Client: How does a minibinder cover a long, greasy helical surface while accommodating the charged side chains along its edges? That is the problem posed by this bacterial mobilisation domain-containing protein from Bacillota.

The target is: MKRTIKKQFWFSRDEAQDLQKKAKKTCLSEAALVRLLLRGYEPKEKPDDRFYDAMREFSAIGNNIHQISVKANALGFIDTQKLNSEFDRLHKFQADMERQFLRPGESNLKWQ

The starting binder is: MTEREKIIKMLKDNRKHLVKFLKFALKSHAENKELAKKSKSKKKAKIYNEIADLLLDSAKYTIRIIKIFDEFIEELEAQ

Backbone model:
């Protein structure tokens, strides 16, 4: 259990609004955002809507590959390992995109 | 390397993987269409065609992603 200590802080109205806005833009809770900032990570704003369109298409491909695997296994004929291997490369790429664009980036502030 | 240059490189590298997947999906689509034609079983031929259709849809979705990446790359390189 890593989180057993509660901290309380006072913020100005502007500070509280800024924290809430940034947490919403990064799809994080305020607590998660504060913890990332303490590690020196810079949270990223919501990407361009076209980025979400691309992620939706990736998910559609993933659903199709799953359906293909099920149908191919019922036939016992297709090399599902090769199909899954090709998709695993795309799935790793999707995860990298989400990490780069939806998750906080590393901060320019460094503790040396 | 600048942050912009890092993003461009990432998009281009993953575009290569998307193109590889596209080629694989189109080849596998053609193979399943041929298996459907050669199948003596109506049930198997139907499943081969269903797999082929899913592969073709996956290729179409991949093309859309490539187009989006190309637009991002073009915009970033024009800055």
């Amino acid at each position: 259990m890593k989180r057993t200590i509660k901290k309380q802080f006072w913020f100005s109205r502007d500070e509280a609004q800024d924290l809430q806005k940034k947490a919403k833009k990064t799809c994080l809770s305020e607590a998660a955002l504060v913890r990332l900032l303490l590690r020196g990570y810079e949270p990223k704003e919501k990407p361009d809507d076209r980025f979400y369109d691309a992620m939706r298409e990736f998910s559609a491909i993933g659903n199709n590959i799953h359906q293909i695997s099920v149908k191919a296994n019922a036939l016992g004929f297709i090399d599902t390992q090769k199909l899954n291997s090709e998709f695993d490369r795309l799935h790793k790429f999707q995860a990298d995109m989400e990490r780069q664009f939806l998750r906080p980036g590393e901060s320019n502030l460094k503790w040396q | 390397m600048t942050e912009r240059e890092k993003i461009i490189k990432m998009l281009k590298d993953n575009r290569k993987h998307l193109v590889k997947f596209l080629k694989f999906a189109l080849k596998s689509h053609a193979e399943n269409k041929e298996l459907a034609k050669k199948s003596k079983s109506k049930k198997k031929a139907k499943i081969y065609n269903e797999i082929a259709d899913l592969l073709l849809d996956s290729a179409k979705y991949t093309i859309r992603i490539i187009k989006i990446f190309d637009e991002f790359i073009e915009e970033l390189e024009a800055q």

Consultant: It lays two helices along that surface, with nonpolar residues in the middle and salt bridges at the margins. All structures and outcomes here come from comparing computed models of the interface, not from measurement.

Client: What does the first round give, with methionine in place of the binder's Ile65?

Consultant: It ranks about the same, so the start remains the incumbent. Methionine keeps target Glu57 and Phe58 and reaches Phe93, but binder Leu18 loses target Phe58, perhaps an even trade.

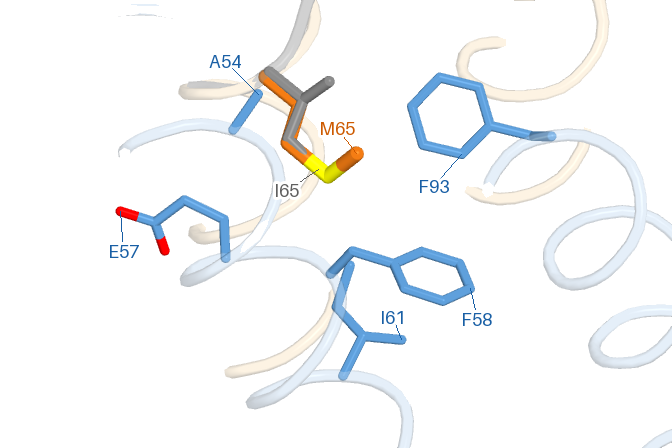
Methionine (orange) in place of binder Ile65 (gray), with target Glu57, Phe58 and Phe93 in blue. In every panel, a dashed line is a polar contact in that particular model; the discussion ignores those that don't recur across predictions.

Client: Serine in place of Ile51, with leucine in place of Asp57?

Consultant: That is far less likely to bind, by the model. Ile51 lay against target Ile68, Lys71 and Ala72, while Asp57 only grazed target Asn64. Lost nonpolar bulk is a plausible cause, but the variant cannot be placed reliably.

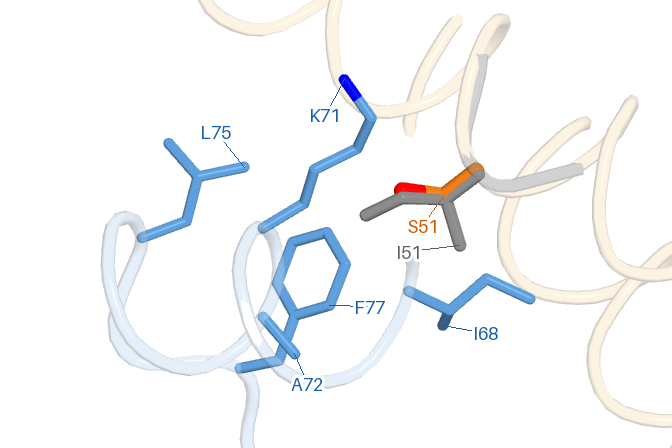
Serine in place of Ile51, near target Ile68, Lys71 and Ala72.

Client: Glutamine in place of both His17 and Phe72?

Consultant: The pair ranks far worse, and its binding geometry is uncertain. Phe72 rested on target Asp48, Arg50 and Phe51, whereas His17 hardly met the target, so I suspect the missing phenyl ring.

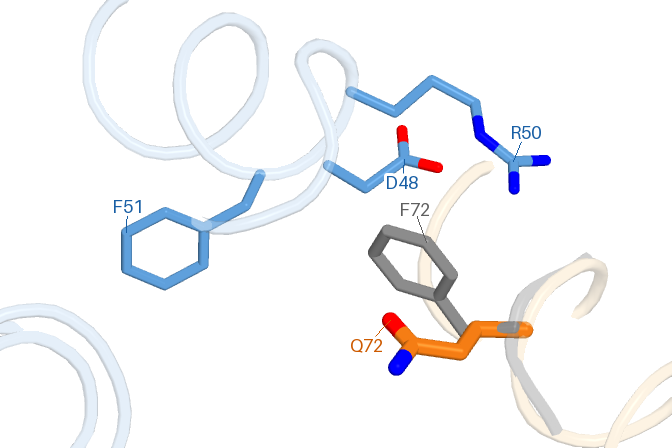
Glutamine in place of Phe72, overlaid on the earlier pose beside target Asp48, Arg50 and Phe51.

Client: Arginine in place of Tyr61?

Consultant: This is predicted to be advantageous and becomes the incumbent. Arginine keeps tyrosine's contacts with target Glu57, Ala60 and Ile61 and adds a salt bridge to Glu57, probably the source of the gain. Binder Asp57 also takes over from the Leu54 backbone in hydrogen bonding to target Asn64.

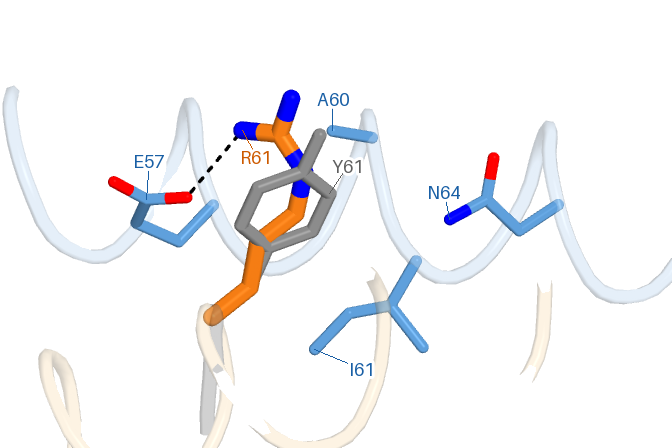
Arginine in place of Tyr61, with target Glu57, Ala60 and Ile61.

Client: Glycine in place of Asn14, and tyrosine in place of Leu55?

Consultant: Together they rank better, and both carry forward. Glycine nearly lets go of target Phe93, while tyrosine keeps target Ile68 and extends to Leu83. Spanning those nonpolar residues may help, though neither mutation is tested alone.

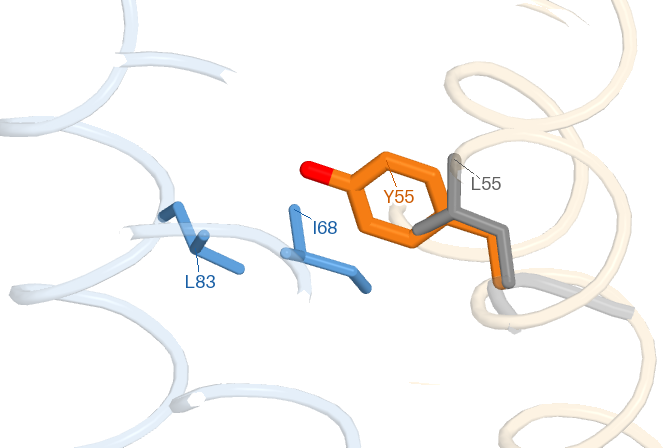
Tyrosine in place of Leu55, with target Ile68 and Leu83.

Client: Serine in place of Tyr48, plus valine in place of Ile51?

Consultant: They are predicted to be tolerated, leaving the incumbent unchanged. Serine largely gives up target Leu75, but valine still meets target Ile68 and Lys71, suggesting that a smaller nonpolar branch suffices.

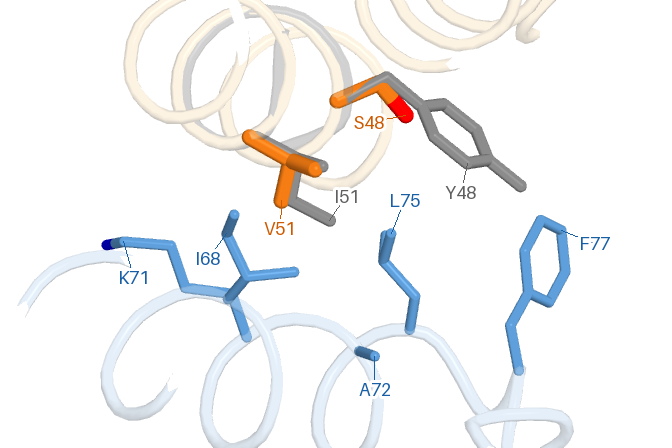
Valine in place of Ile51 and serine in place of Tyr48, near target Ile68, Lys71 and Leu75.

Client: Glycine in place of Arg64?

Consultant: The ranking hardly moves, and the incumbent stays. A salt bridge to target Glu57 disappears, perhaps cheaply because binder Arg61 also pairs with that carboxylate.

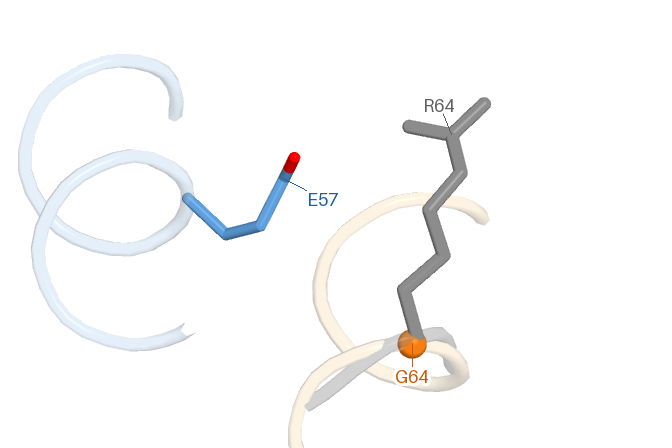
Glycine in place of Arg64, with target Glu57.

Client: What about a round with isoleucine in place of Phe21 and lysine in place of Ile51?

Consultant: Binding becomes less likely, by the model. Phe21 touched target Ile61, Ile65, Glu86 and Leu90, and isoleucine retains only Leu90. Lysine gains a salt bridge to target Asp79 but loses Ile68. The charge pair apparently cannot repay the lost packing.

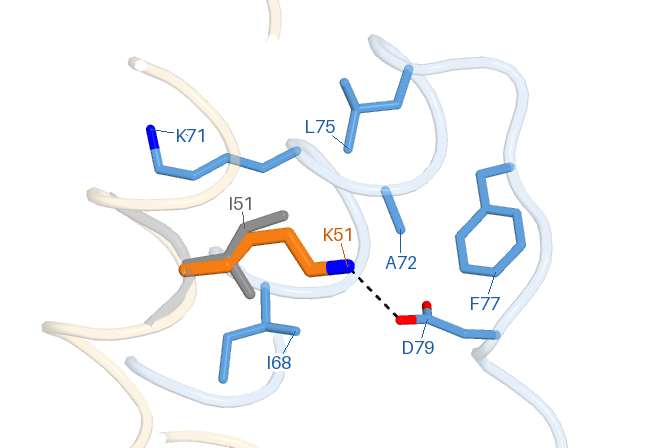
Lysine in place of Ile51, with target Ile68, Lys71 and Asp79.

Client: Asparagine in place of Phe21, with phenylalanine in place of Tyr48?

Consultant: That is predicted to be damaging. Position 48 still meets target Leu75, but asparagine merely brushes target Glu86 and Leu90. This again points to a need for the large ring at 21.

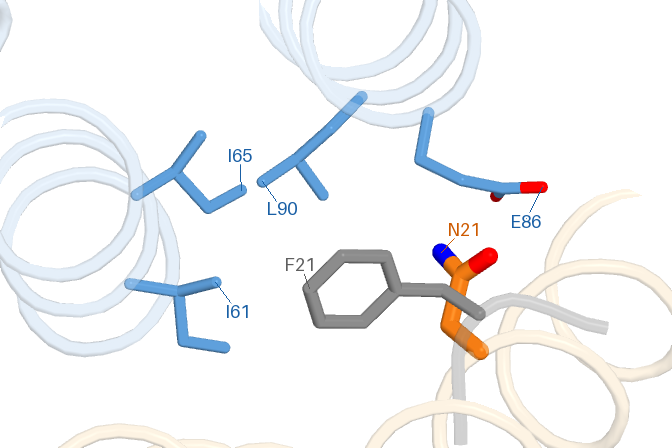
Asparagine in place of Phe21, with target Ile61, Ile65, Glu86 and Leu90.

Client: Isoleucine in place of Met10, and leucine in place of Gly14?

Consultant: This variant ranks worse. Leucine gains contact with target Phe93 and Met97, but position 10 loses Met97 and binder Phe69 loses Phe93. The added bulk may displace its neighbours.

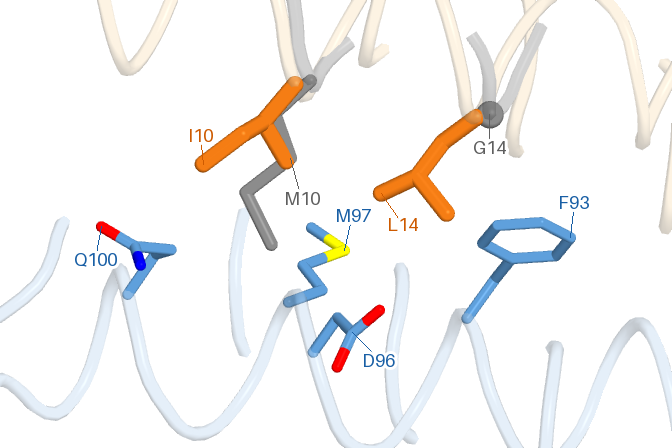
Isoleucine in place of Met10 and leucine in place of Gly14, near target Phe93, Met97 and Gln100.

Client: Glutamine in place of Met10, with leucine in place of Tyr55?

Consultant: By the model, it is less likely to bind. Glutamine stays against target Met97 and hydrogen bonds to Gln100, while leucine falls short of target Leu83. Binder Leu11 and Phe69 also lose Met97. Either mutation could be responsible.

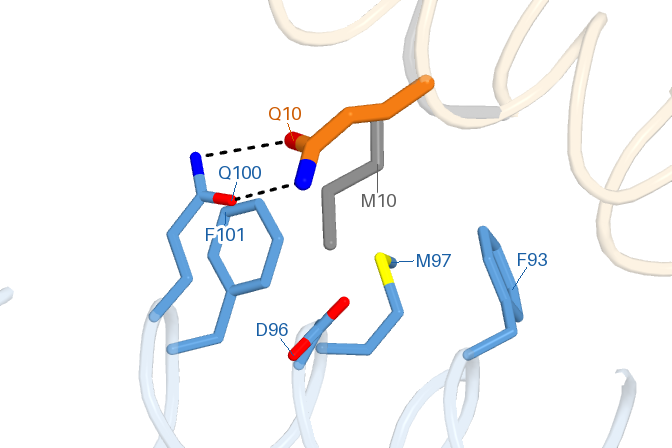
Glutamine in place of Met10, with target Met97 and Gln100.

Client: Methionine in place of Lys44?

Consultant: It ranks level with the incumbent and is not kept. Both side chains lean on target Leu75, so the charge seems dispensable.

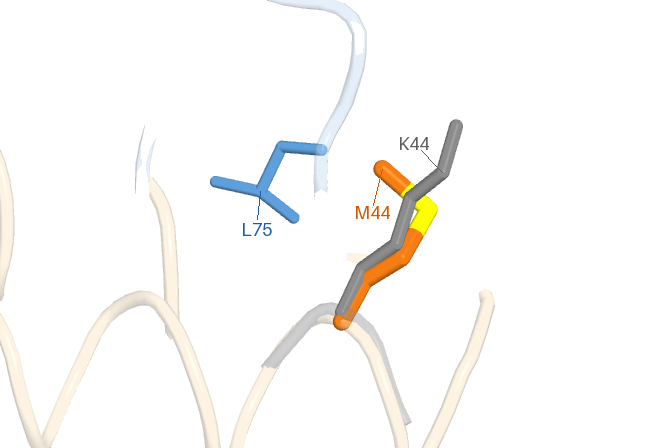
Methionine in place of Lys44, beside target Leu75.

Client: Threonine in place of Ile47, and alanine in place of Ser58?

Consultant: The pair is predicted to be tolerated, without displacing the incumbent. Threonine preserves contact with target Lys71 and Leu75. Alanine loses serine's hydrogen bond to target Asn64, but the binder's Leu54 backbone forms one, possibly compensating.

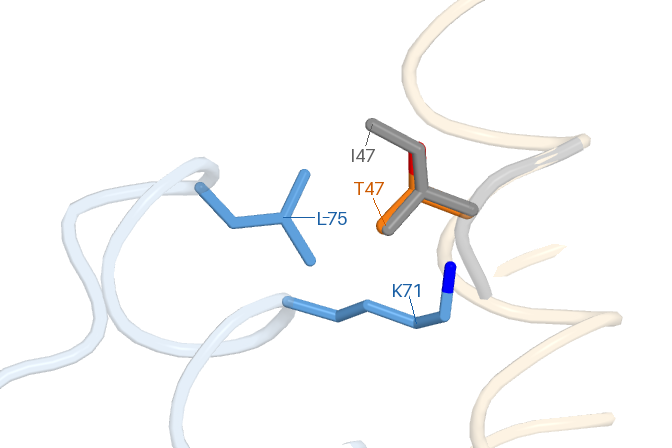
Threonine in place of Ile47, with target Lys71 and Leu75.

Client: Tryptophan in place of both Lys44 and Tyr55?

Consultant: This round ranks worse. Position 44 keeps target Leu75, and 55 adds target Ile65 to Ile68 and Leu83, while binder Phe21 loses target Glu86. Crowding is possible, but the contacts give no clear explanation.

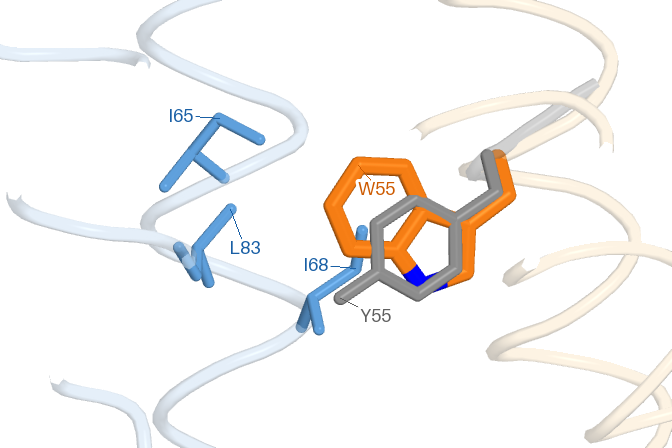
Tryptophan in place of Tyr55, with target Ile65, Ile68 and Leu83.

Client: Glutamate in place of Arg61, with tyrosine in place of Phe69?

Consultant: The combination is predicted to be severely damaging, and no dependable arrangement emerges. Glutamate could repel target Glu57, arginine's former partner. Tyrosine could push a hydroxyl among target Phe58, Phe93 and Met97, where phenylalanine sat.

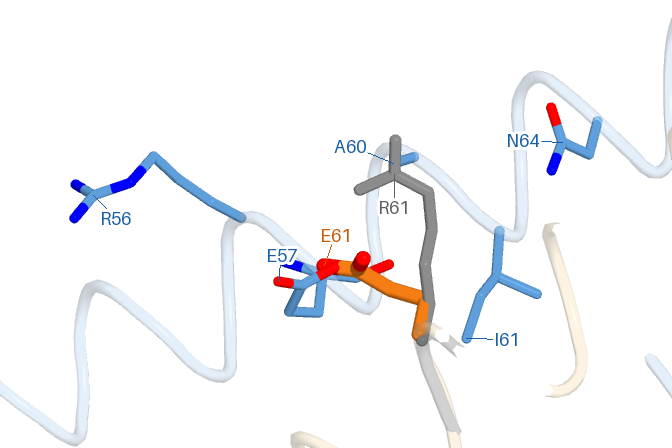
Glutamate in place of Arg61, overlaid on the earlier pose near target Glu57, Ala60 and Ile61.

Client: Arginine in place of Lys20, and valine in place of Phe69?

Consultant: This is more likely to bind, by the model, and becomes the incumbent. Arginine adds a salt bridge to target Glu86, though like lysine it sits near the positive target Arg89. Valine keeps only target Phe93, which binder Leu11 and Leu18 now reach too. The gain may reflect charge pairing, repacking or both.

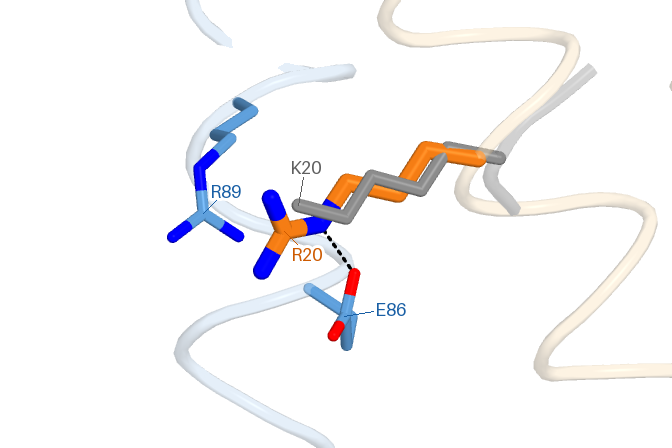
Arginine in place of Lys20, with target Glu86 and Arg89.

Client: Leucine in place of Thr62, plus asparagine in place of Arg64?

Consultant: The rank is essentially unchanged, so neither is kept. Leucine gains packing against target Ile61 and Leu90, but binder Phe21 and Ser58 lose Ile61. Asparagine trades the salt bridge to target Glu57 for a hydrogen bond.

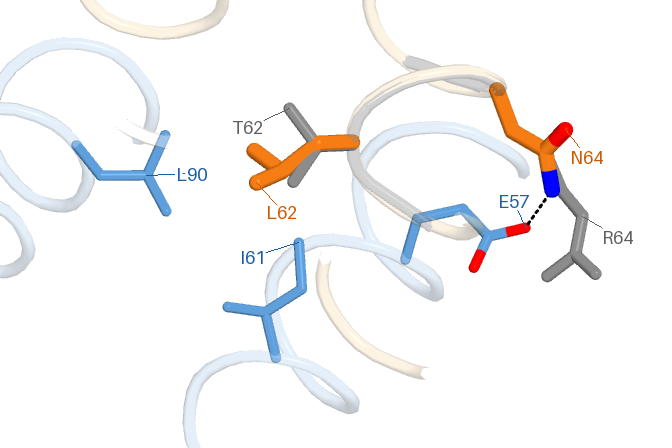
Asparagine in place of Arg64 and leucine in place of Thr62, with target Glu57, Ile61 and Leu90.

Client: Which design ranks best overall?

Consultant: The one carrying Gly14, Arg20, Tyr55, Arg61 and Val69. It ranks far better than the start, with a confidently predicted interface.

Its sequence is: MTEREKIIKMLKDGRKHLVRFLKFALKSHAENKELAKKSKSKKKAKIYNEIADLYLDSAKRTIRIIKIVDEFIEELEAQ

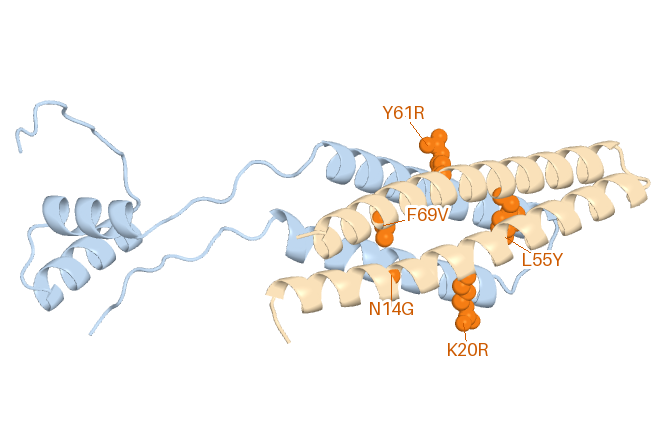
The whole complex, with the target pale blue, the binder pale orange and side chains that differ from the start as orange spheres.

Client: So what does this target want from a binder?

Consultant: The predictions favor a long nonpolar strip. Binder Phe21 covers target Ile61, Ile65 and Leu90, isoleucine or valine at 51 meets target Ile68, and Tyr55 reaches target Leu83. Farther along, binder Met10 lies against target Met97, and Phe72 against target Phe51. Support for these comes from paired mutations, so individual credit is uncertain.

At the edges, they favor arginine at 61 facing target Glu57, and perhaps at 20 facing target Glu86. Binder positions 44, 47, 48, 58, 62 and 64 each tolerate some change. The predictions argue against polar residues at 21, 51 or 72, a negative charge at 61, and simply adding bulk at 14, 55 or 69.